The target is an alpha/beta hydrolase from Gammaproteobacteria.

Target sequence: MKTRPTRAIFIHGNRGANADFGCFPYIDNLIRAFGIEIIRVNFPDPIRGRMKYWMPFLESLQPNENTLIVGHSSGTSAALRYAETNKIYGSLLISAQSDDCGLEFERFSGFYESPFNWQQIKNNQNWIVQVHSSDDPYIPVTSATNLSNQLSSTLILTNQHGHFTEFDFATDSIPRLQEILTDKLKVESNECGC

Starting binder sequence: MTLEDFEENLSYFVENREILGFGSEDVAEALIDIIDDFIDDIPLDELVRFALRYVKRRGDEELAKALREALEEYLEERRRRQ

The two are predicted to dock like this:
Amino acid sequence: MKTRPTRAIFIHGNRGANADFGCFPYIDNLIRAFGIEIIRVNFPDPIRGRMKYWMPFLESLQPNENTLIVGHSSGTSAALRYAETNKIYGSLLISAQSDDCGLEFERFSGFYESPFNWQQIKNNQNWIVQVHSSDDPYIPVTSATNLSNQLSSTLILTNQHGHFTEFDFATDSIPRLQEILTDKLKVESNECGC
Amino acid sequence: MTLEDFEENLSYFVENREILGFGSEDVAEALIDIIDDFIDDIPLDELVRFALRYVKRRGDEELAKALREALEEYLEERRRRQ
């Protein structure tokens, strides 16, 4: 039988983001409704988001098989790297990033210097949900669909949220996310992989 | 980016070193990385003086020593690139 998640750790993106960024308050509210403890803190090195600083910080929060990781942009790269060698409960990846997107700013972060081990990432968690907007100005939707095929993720596509940096809690929503989280965060003896 | 932004970025490493498991040399290396990030926005000599003062203000003599040594290496590396 699978255990249920007890904690959710949020990993914001680089370029000066923080724990209150974009859609994180919205996602926090959805996950908190399941009685899950939220760890939503600022990561060090938020401008560049270098792997050599972000991975020790993430490790210090001690994610385990009962931990949900919620990442945005380069924060999803940290989630993917962690899951290569560590078991977690599952991942919610917003505007997921698996390469440097041809940008020098991202190239030297450290996250993309070796291929991702997709099979290990999948084997180390119960499920992966991706959320991506087709109008994202940095990460093409084709990158999101290719990643979804690699991860066998559940992919939610929207069309008007850009990079999910401008998200108004009062008027915006992510269609189907609450329904999908309700399914993914339940503990069942014979859970079907859909 | 401003000196206030710079100070905030320095503080992430100095104030969280125990959580990160970072010794003084690791913190100093991180502070050099932050200096390098800001060099296009704030003159290098101003960044260096600010960082040294910031660490001195906290009374961490081991970090201050490590930062001075890391700065010497950083500045030498920059001169060689000219």

Every structure and every effect on binding described here is computed, not measured.

What happens if D37, in the binder's second helix, grows by one carbon through the replacement D37E? The candidate scores far below the reference, meaning the best design so far, which at this point is the starting binder. D37 forms salt bridges with the target's R48 and R50. Glutamate keeps the charge but loses those bridges, lying instead against target D45 and I47 and hydrogen bonding to the I47 backbone. Both acids sit near the like charge of D45. Pairing with the arginines seems to require the shorter reach of aspartate, and D37 stays.

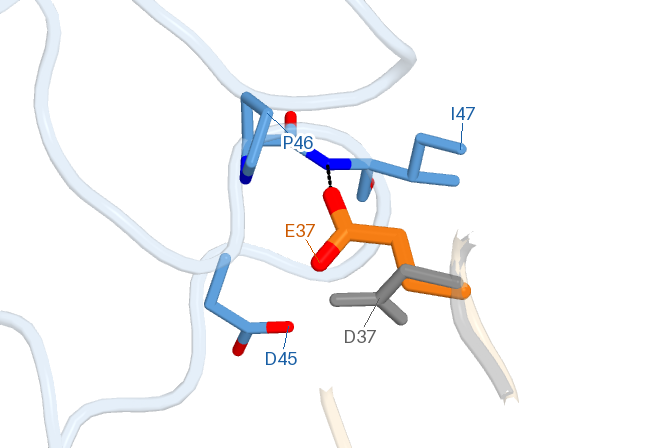
D37E near target D45, P46 and I47, with the old binder laid onto the new pose, the old side chain in gray, the new one in orange and target residues in blue. These views use one predicted model apiece and draw its polar contacts as dashes; some don't hold up in repeat predictions, and the text doesn't count them.

How does the binder respond to D33S, one turn earlier in that helix? This replacement is predicted to diminish binding sharply. D33 rests against the target's R50 and Y53, forms a salt bridge with K52 and hydrogen bonds to Y53. With serine, the binder cannot be placed reliably on the target, so there are no new contacts to interpret. A small, neutral side chain cannot make the salt bridge, which is a likely cause.

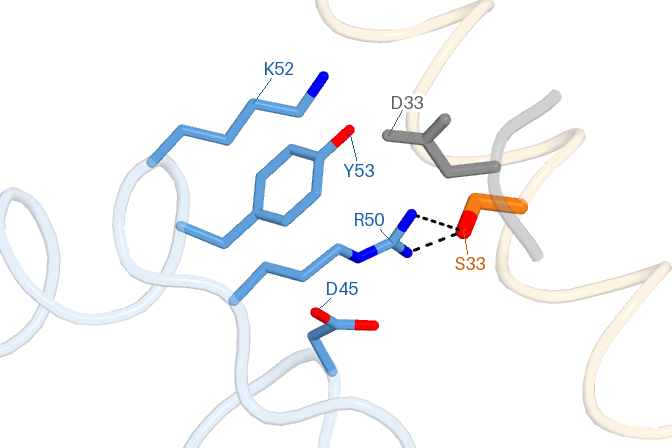
D33S, shown with target D45, R50, K52 and Y53.

What about an aromatic ring in the same place, D33F? The result is a large predicted loss. Phenylalanine still lies against target R50 and Y53, but the salt bridge to K52 and the hydrogen bond to Y53 are gone. Covering the same surface apparently cannot make up for the missing carboxylate, so the reference keeps D33.

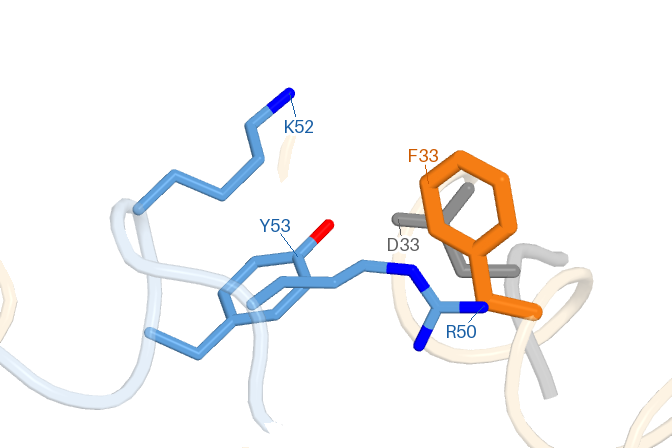
D33F, shown with target R50, K52 and Y53.

In the binder's first helix, what does F13H do? It scores far below the reference. F13 spans the target's P44, D45 and Y53, whereas histidine holds on to Y53 alone. Its ring is smaller and more polar, and probably makes a poorer partner for the nonpolar faces of proline and tyrosine.

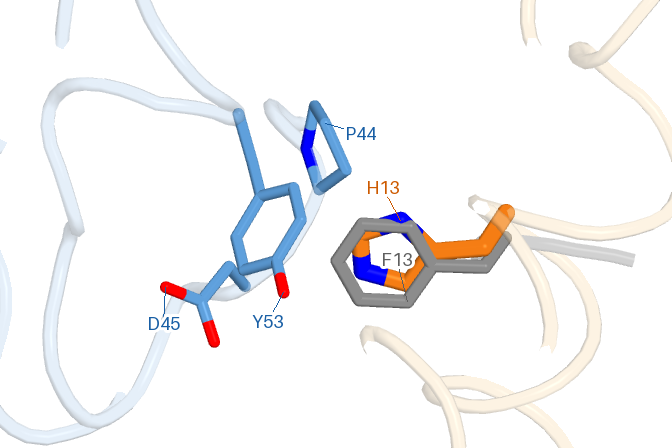
F13H, shown with target P44, D45 and Y53.

And if that position becomes small and nonpolar, with F13V? Predicted binding falls steeply. Valine makes no consistent contact with the target. Elsewhere, binder N9 meets target P46, binder Y12 meets N42 and binder I19 meets S60, while binder F22 lets go of P56. These shifts evidently do not compensate. Position 13 seems to need length as well as hydrophobic character, and F13 remains in the reference.

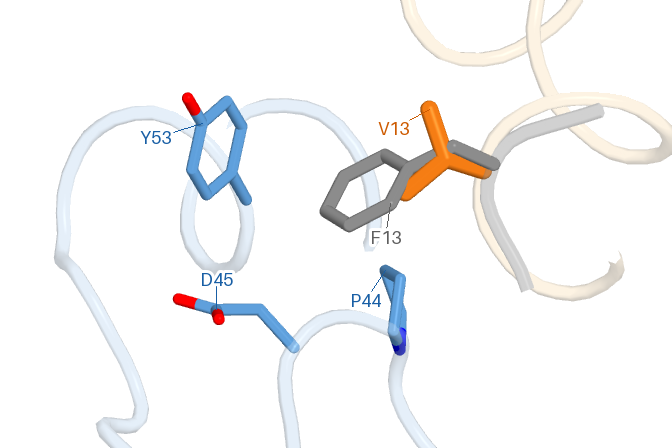
F13V, shown with target P44, D45 and Y53.

What comes of Y12L, right next door? This replacement is predicted to boost binding, and the candidate becomes the reference. Leucine lies against the same target prolines as tyrosine did, P44 and P46. The differences appear nearby, where binder N9 now touches target P46 and binder N16 touches F57. A compact aliphatic side chain suits the proline rings, and it may let the first helix settle more favorably against the target.

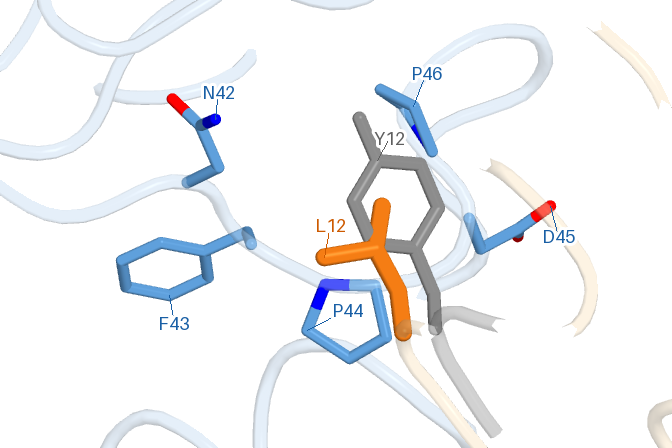
Y12L, shown with target N42, F43, P44, D45 and P46.

With L12 carried forward, how does L20E fare, further along the first helix? It brings a large predicted loss and is set aside. L20 sits against P56 and F57 on a helix of the target, and the glutamate candidate yields no trustworthy model of the complex. A plausible reading is that burying a carboxylate against these nonpolar rings costs it its surrounding water and offers no partner in return.

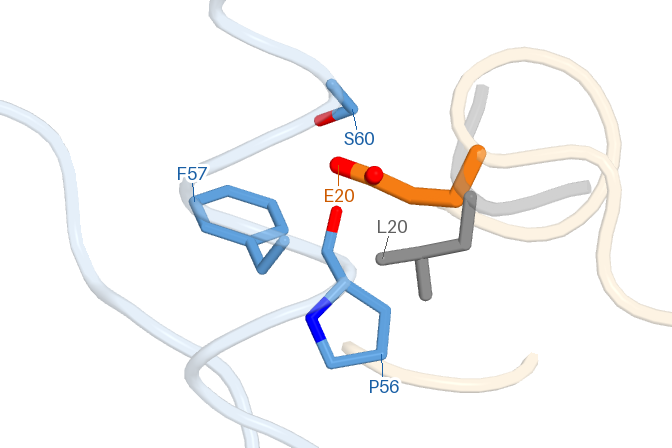
L20E near target P56, F57 and S60, with the variant laid onto the earlier design's pose.

Back in the second helix, what is the effect of exchanging one aromatic residue for another, F38W? The candidate scores far below the reference. Both phenylalanine and tryptophan lean on the target's I47, so the contacts do not explain the drop. The larger ring may fit poorly there or disturb the binder's own packing, and F38 is retained.

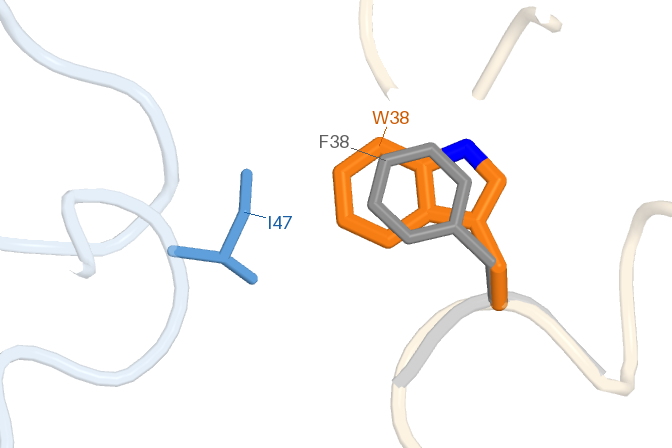
F38W, shown with target I47.

What if position 33 is trimmed to a methyl group, with D33A? This is predicted to diminish binding greatly. Alanine only grazes target R50 and Y53, and it has neither the salt bridge to K52 nor the hydrogen bond to Y53. Serine, phenylalanine and alanine differ widely in size and polarity, yet each loses heavily. Their shared lack of a negative charge suggests that the carboxylate is what this basic patch needs.

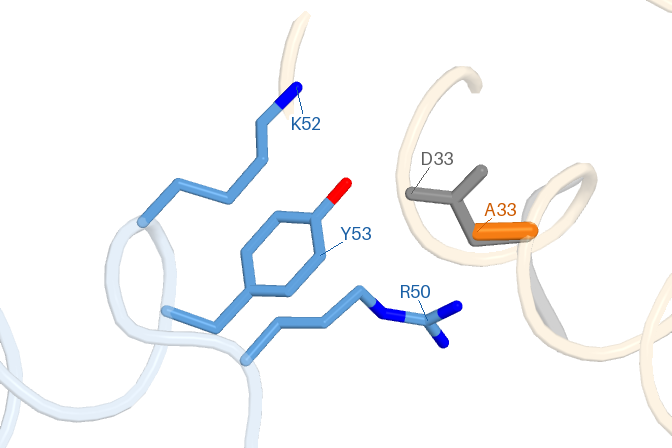
D33A, shown with target R50, K52 and Y53.

How does a positive charge on the second helix, I34R, change things? It gives a predicted loss, though a smaller one than those so far. I34 makes only glancing contact with the target's D45. Arginine lies against D45 and forms a salt bridge with it, but also comes close to the positive charge of target R50. That repulsion may outweigh the new pairing, which shows why a salt bridge has to be judged together with its neighbors. The reference keeps I34.

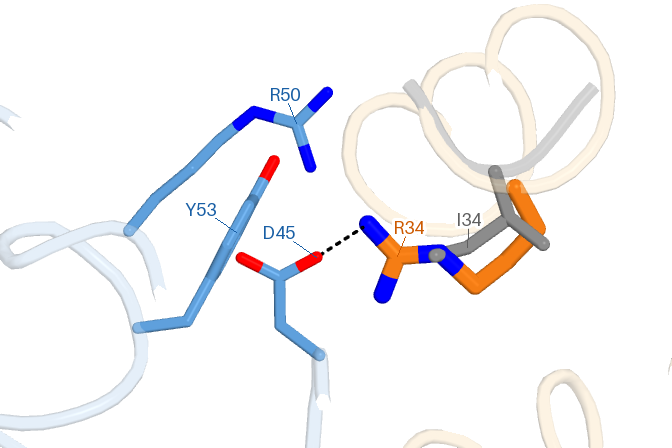
I34R, shown with target D45, R50 and Y53.

What follows from swapping isoleucine for its isomer in the first helix, I19L? The candidate scores above the reference and takes its place. I19 just brushes the target's S60, and leucine brushes both S60 and F57. Such light contact explains little of the predicted gain. Leucine generally favors a helix more than isoleucine does, so part of the benefit may lie within the binder.

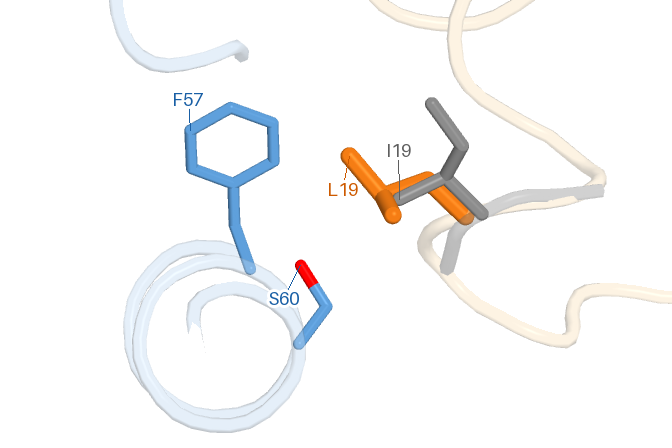
I19L, shown with target F57 and S60.

Now that the reference holds L12 and L19, what does L20M do? Predicted binding is essentially unchanged, and L20 stays. Methionine keeps leucine's contacts with target P56 and F57 and extends to P44 and Y53, while binder L12 picks up target N42. Wider contact does not necessarily mean a better design. Taken with the glutamate result, this suggests that position 20 needs a nonpolar side chain but allows some freedom of shape.

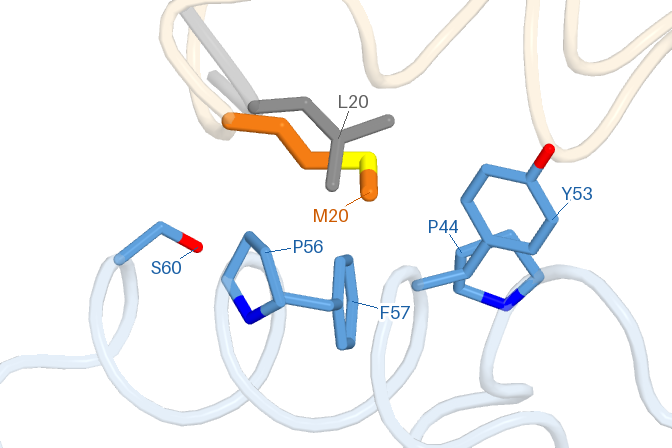
L20M, shown with target P44, Y53, P56, F57 and S60.

Suppose tyrosine returns to position 12 in this newer setting, through L12Y: what then? The outcome is a large predicted loss. Either residue lies against target P44 and P46, but with tyrosine, binder N9 loses P46 and binder N16 loses F57, the very contacts that arrived with leucine. A salt bridge gained between binder E29 and target K52 does not rescue the candidate. The reversal supports the idea that L12 helps by seating the surrounding helix, and leucine is kept.

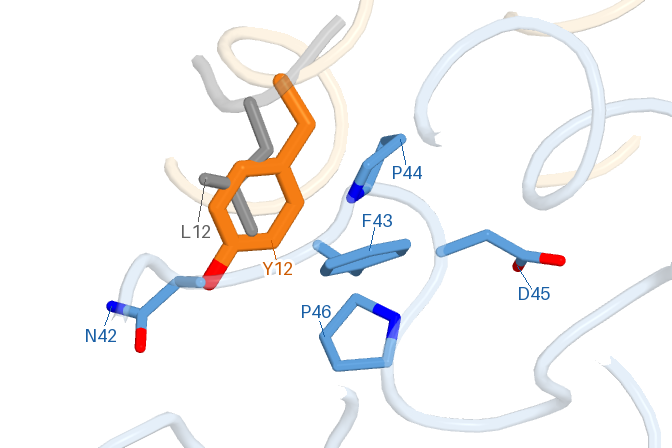
L12Y, shown with target N42, F43, P44, D45 and P46.

How does the second helix take E29Y, which trades an acid for an aromatic ring? The candidate scores about level with the reference and is not adopted. In the current reference E29 only skims the target's Y53, and tyrosine does the same. The salt bridge from E29 to target K52 comes and goes between models, so this acid appears much less important than D33.

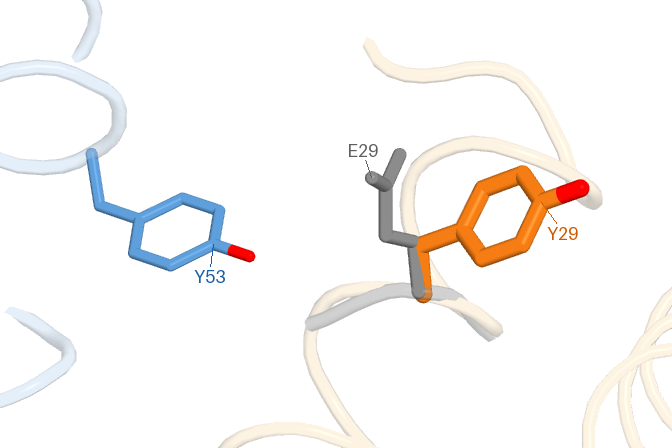
E29Y, shown with target Y53.

In the loop between the binder's first two helices, what results from F22I? There is no clear predicted gain or loss, so F22 remains. Phenylalanine rests on the target's Y53, which isoleucine hardly reaches. Around it, binder E8 gains a hydrogen bond to target N42, binder L12 meets N42 and binder L20 meets Y53. Meanwhile binder F13 loses target P44, L20 loses P56 and A30 loses Y53. The interface seems to rearrange, with the changes roughly canceling.

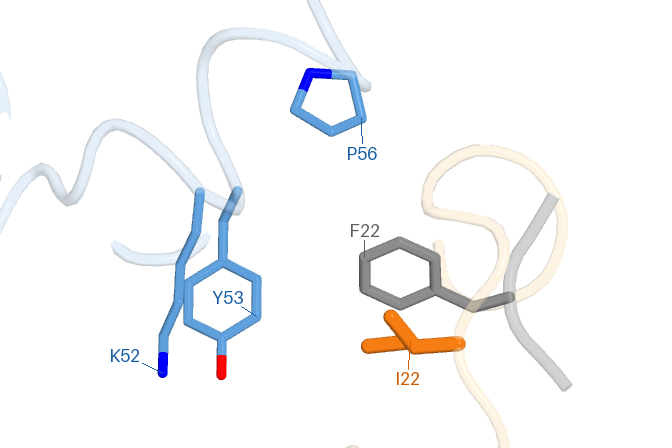
F22I, shown with target K52, Y53 and P56.

What does a flexible, sulfur-containing side chain do at position 13, with F13M? It is predicted to boost binding, and this candidate becomes the reference. Methionine touches target P44, D45 and Y53, just as phenylalanine does, so the contacts alone do not account for the gain. It is longer than valine and less polar than histidine, and it may mold to this surface better than a rigid phenyl ring.

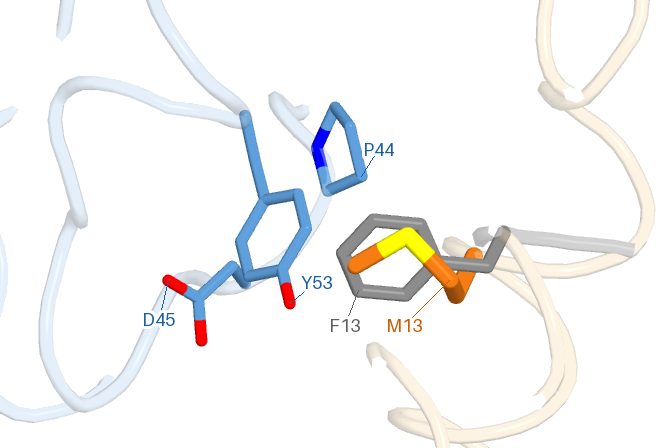
F13M, shown with target P44, D45 and Y53.

This design, carrying Y12L, F13M and I19L, is the best overall. It scores far above the starting binder, and its interface is modeled with confidence.

Final binder sequence: MTLEDFEENLSLMVENRELLGFGSEDVAEALIDIIDDFIDDIPLDELVRFALRYVKRRGDEELAKALREALEEYLEERRRRQ

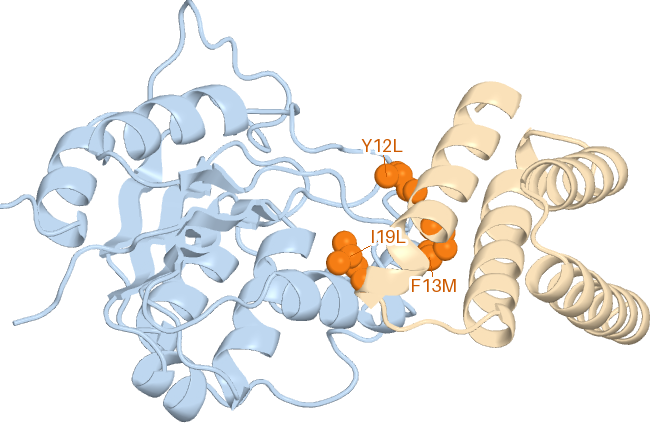
The whole final complex, with the target in pale blue, the binder in pale orange and the side chains that differ from the start as orange spheres.

So what does this target want from a binder? Along the first helix, the predictions favor nonpolar side chains of the right shape. They prefer leucine to tyrosine at position 12, against target P44 and P46, and leucine to isoleucine at 19, beside target S60. Position 13 needs a long hydrophobic residue spanning target P44, D45 and Y53, with methionine the best of those tried. At position 20, leucine or methionine can cover target P56 and F57.

On the second helix, the predictions favor aspartate at 33, facing target R50, K52 and Y53, aspartate at 37, paired with target R48 and R50, and phenylalanine at 38, against target I47. Binder positions 22 and 29 tolerate the alternatives tried. What the models argue against is removing the charge at 33, lengthening the acid at 37, enlarging the ring at 38, placing a short or polar residue at 13, burying an acid at 20, or bringing a positive charge at 34 close to the target's R50.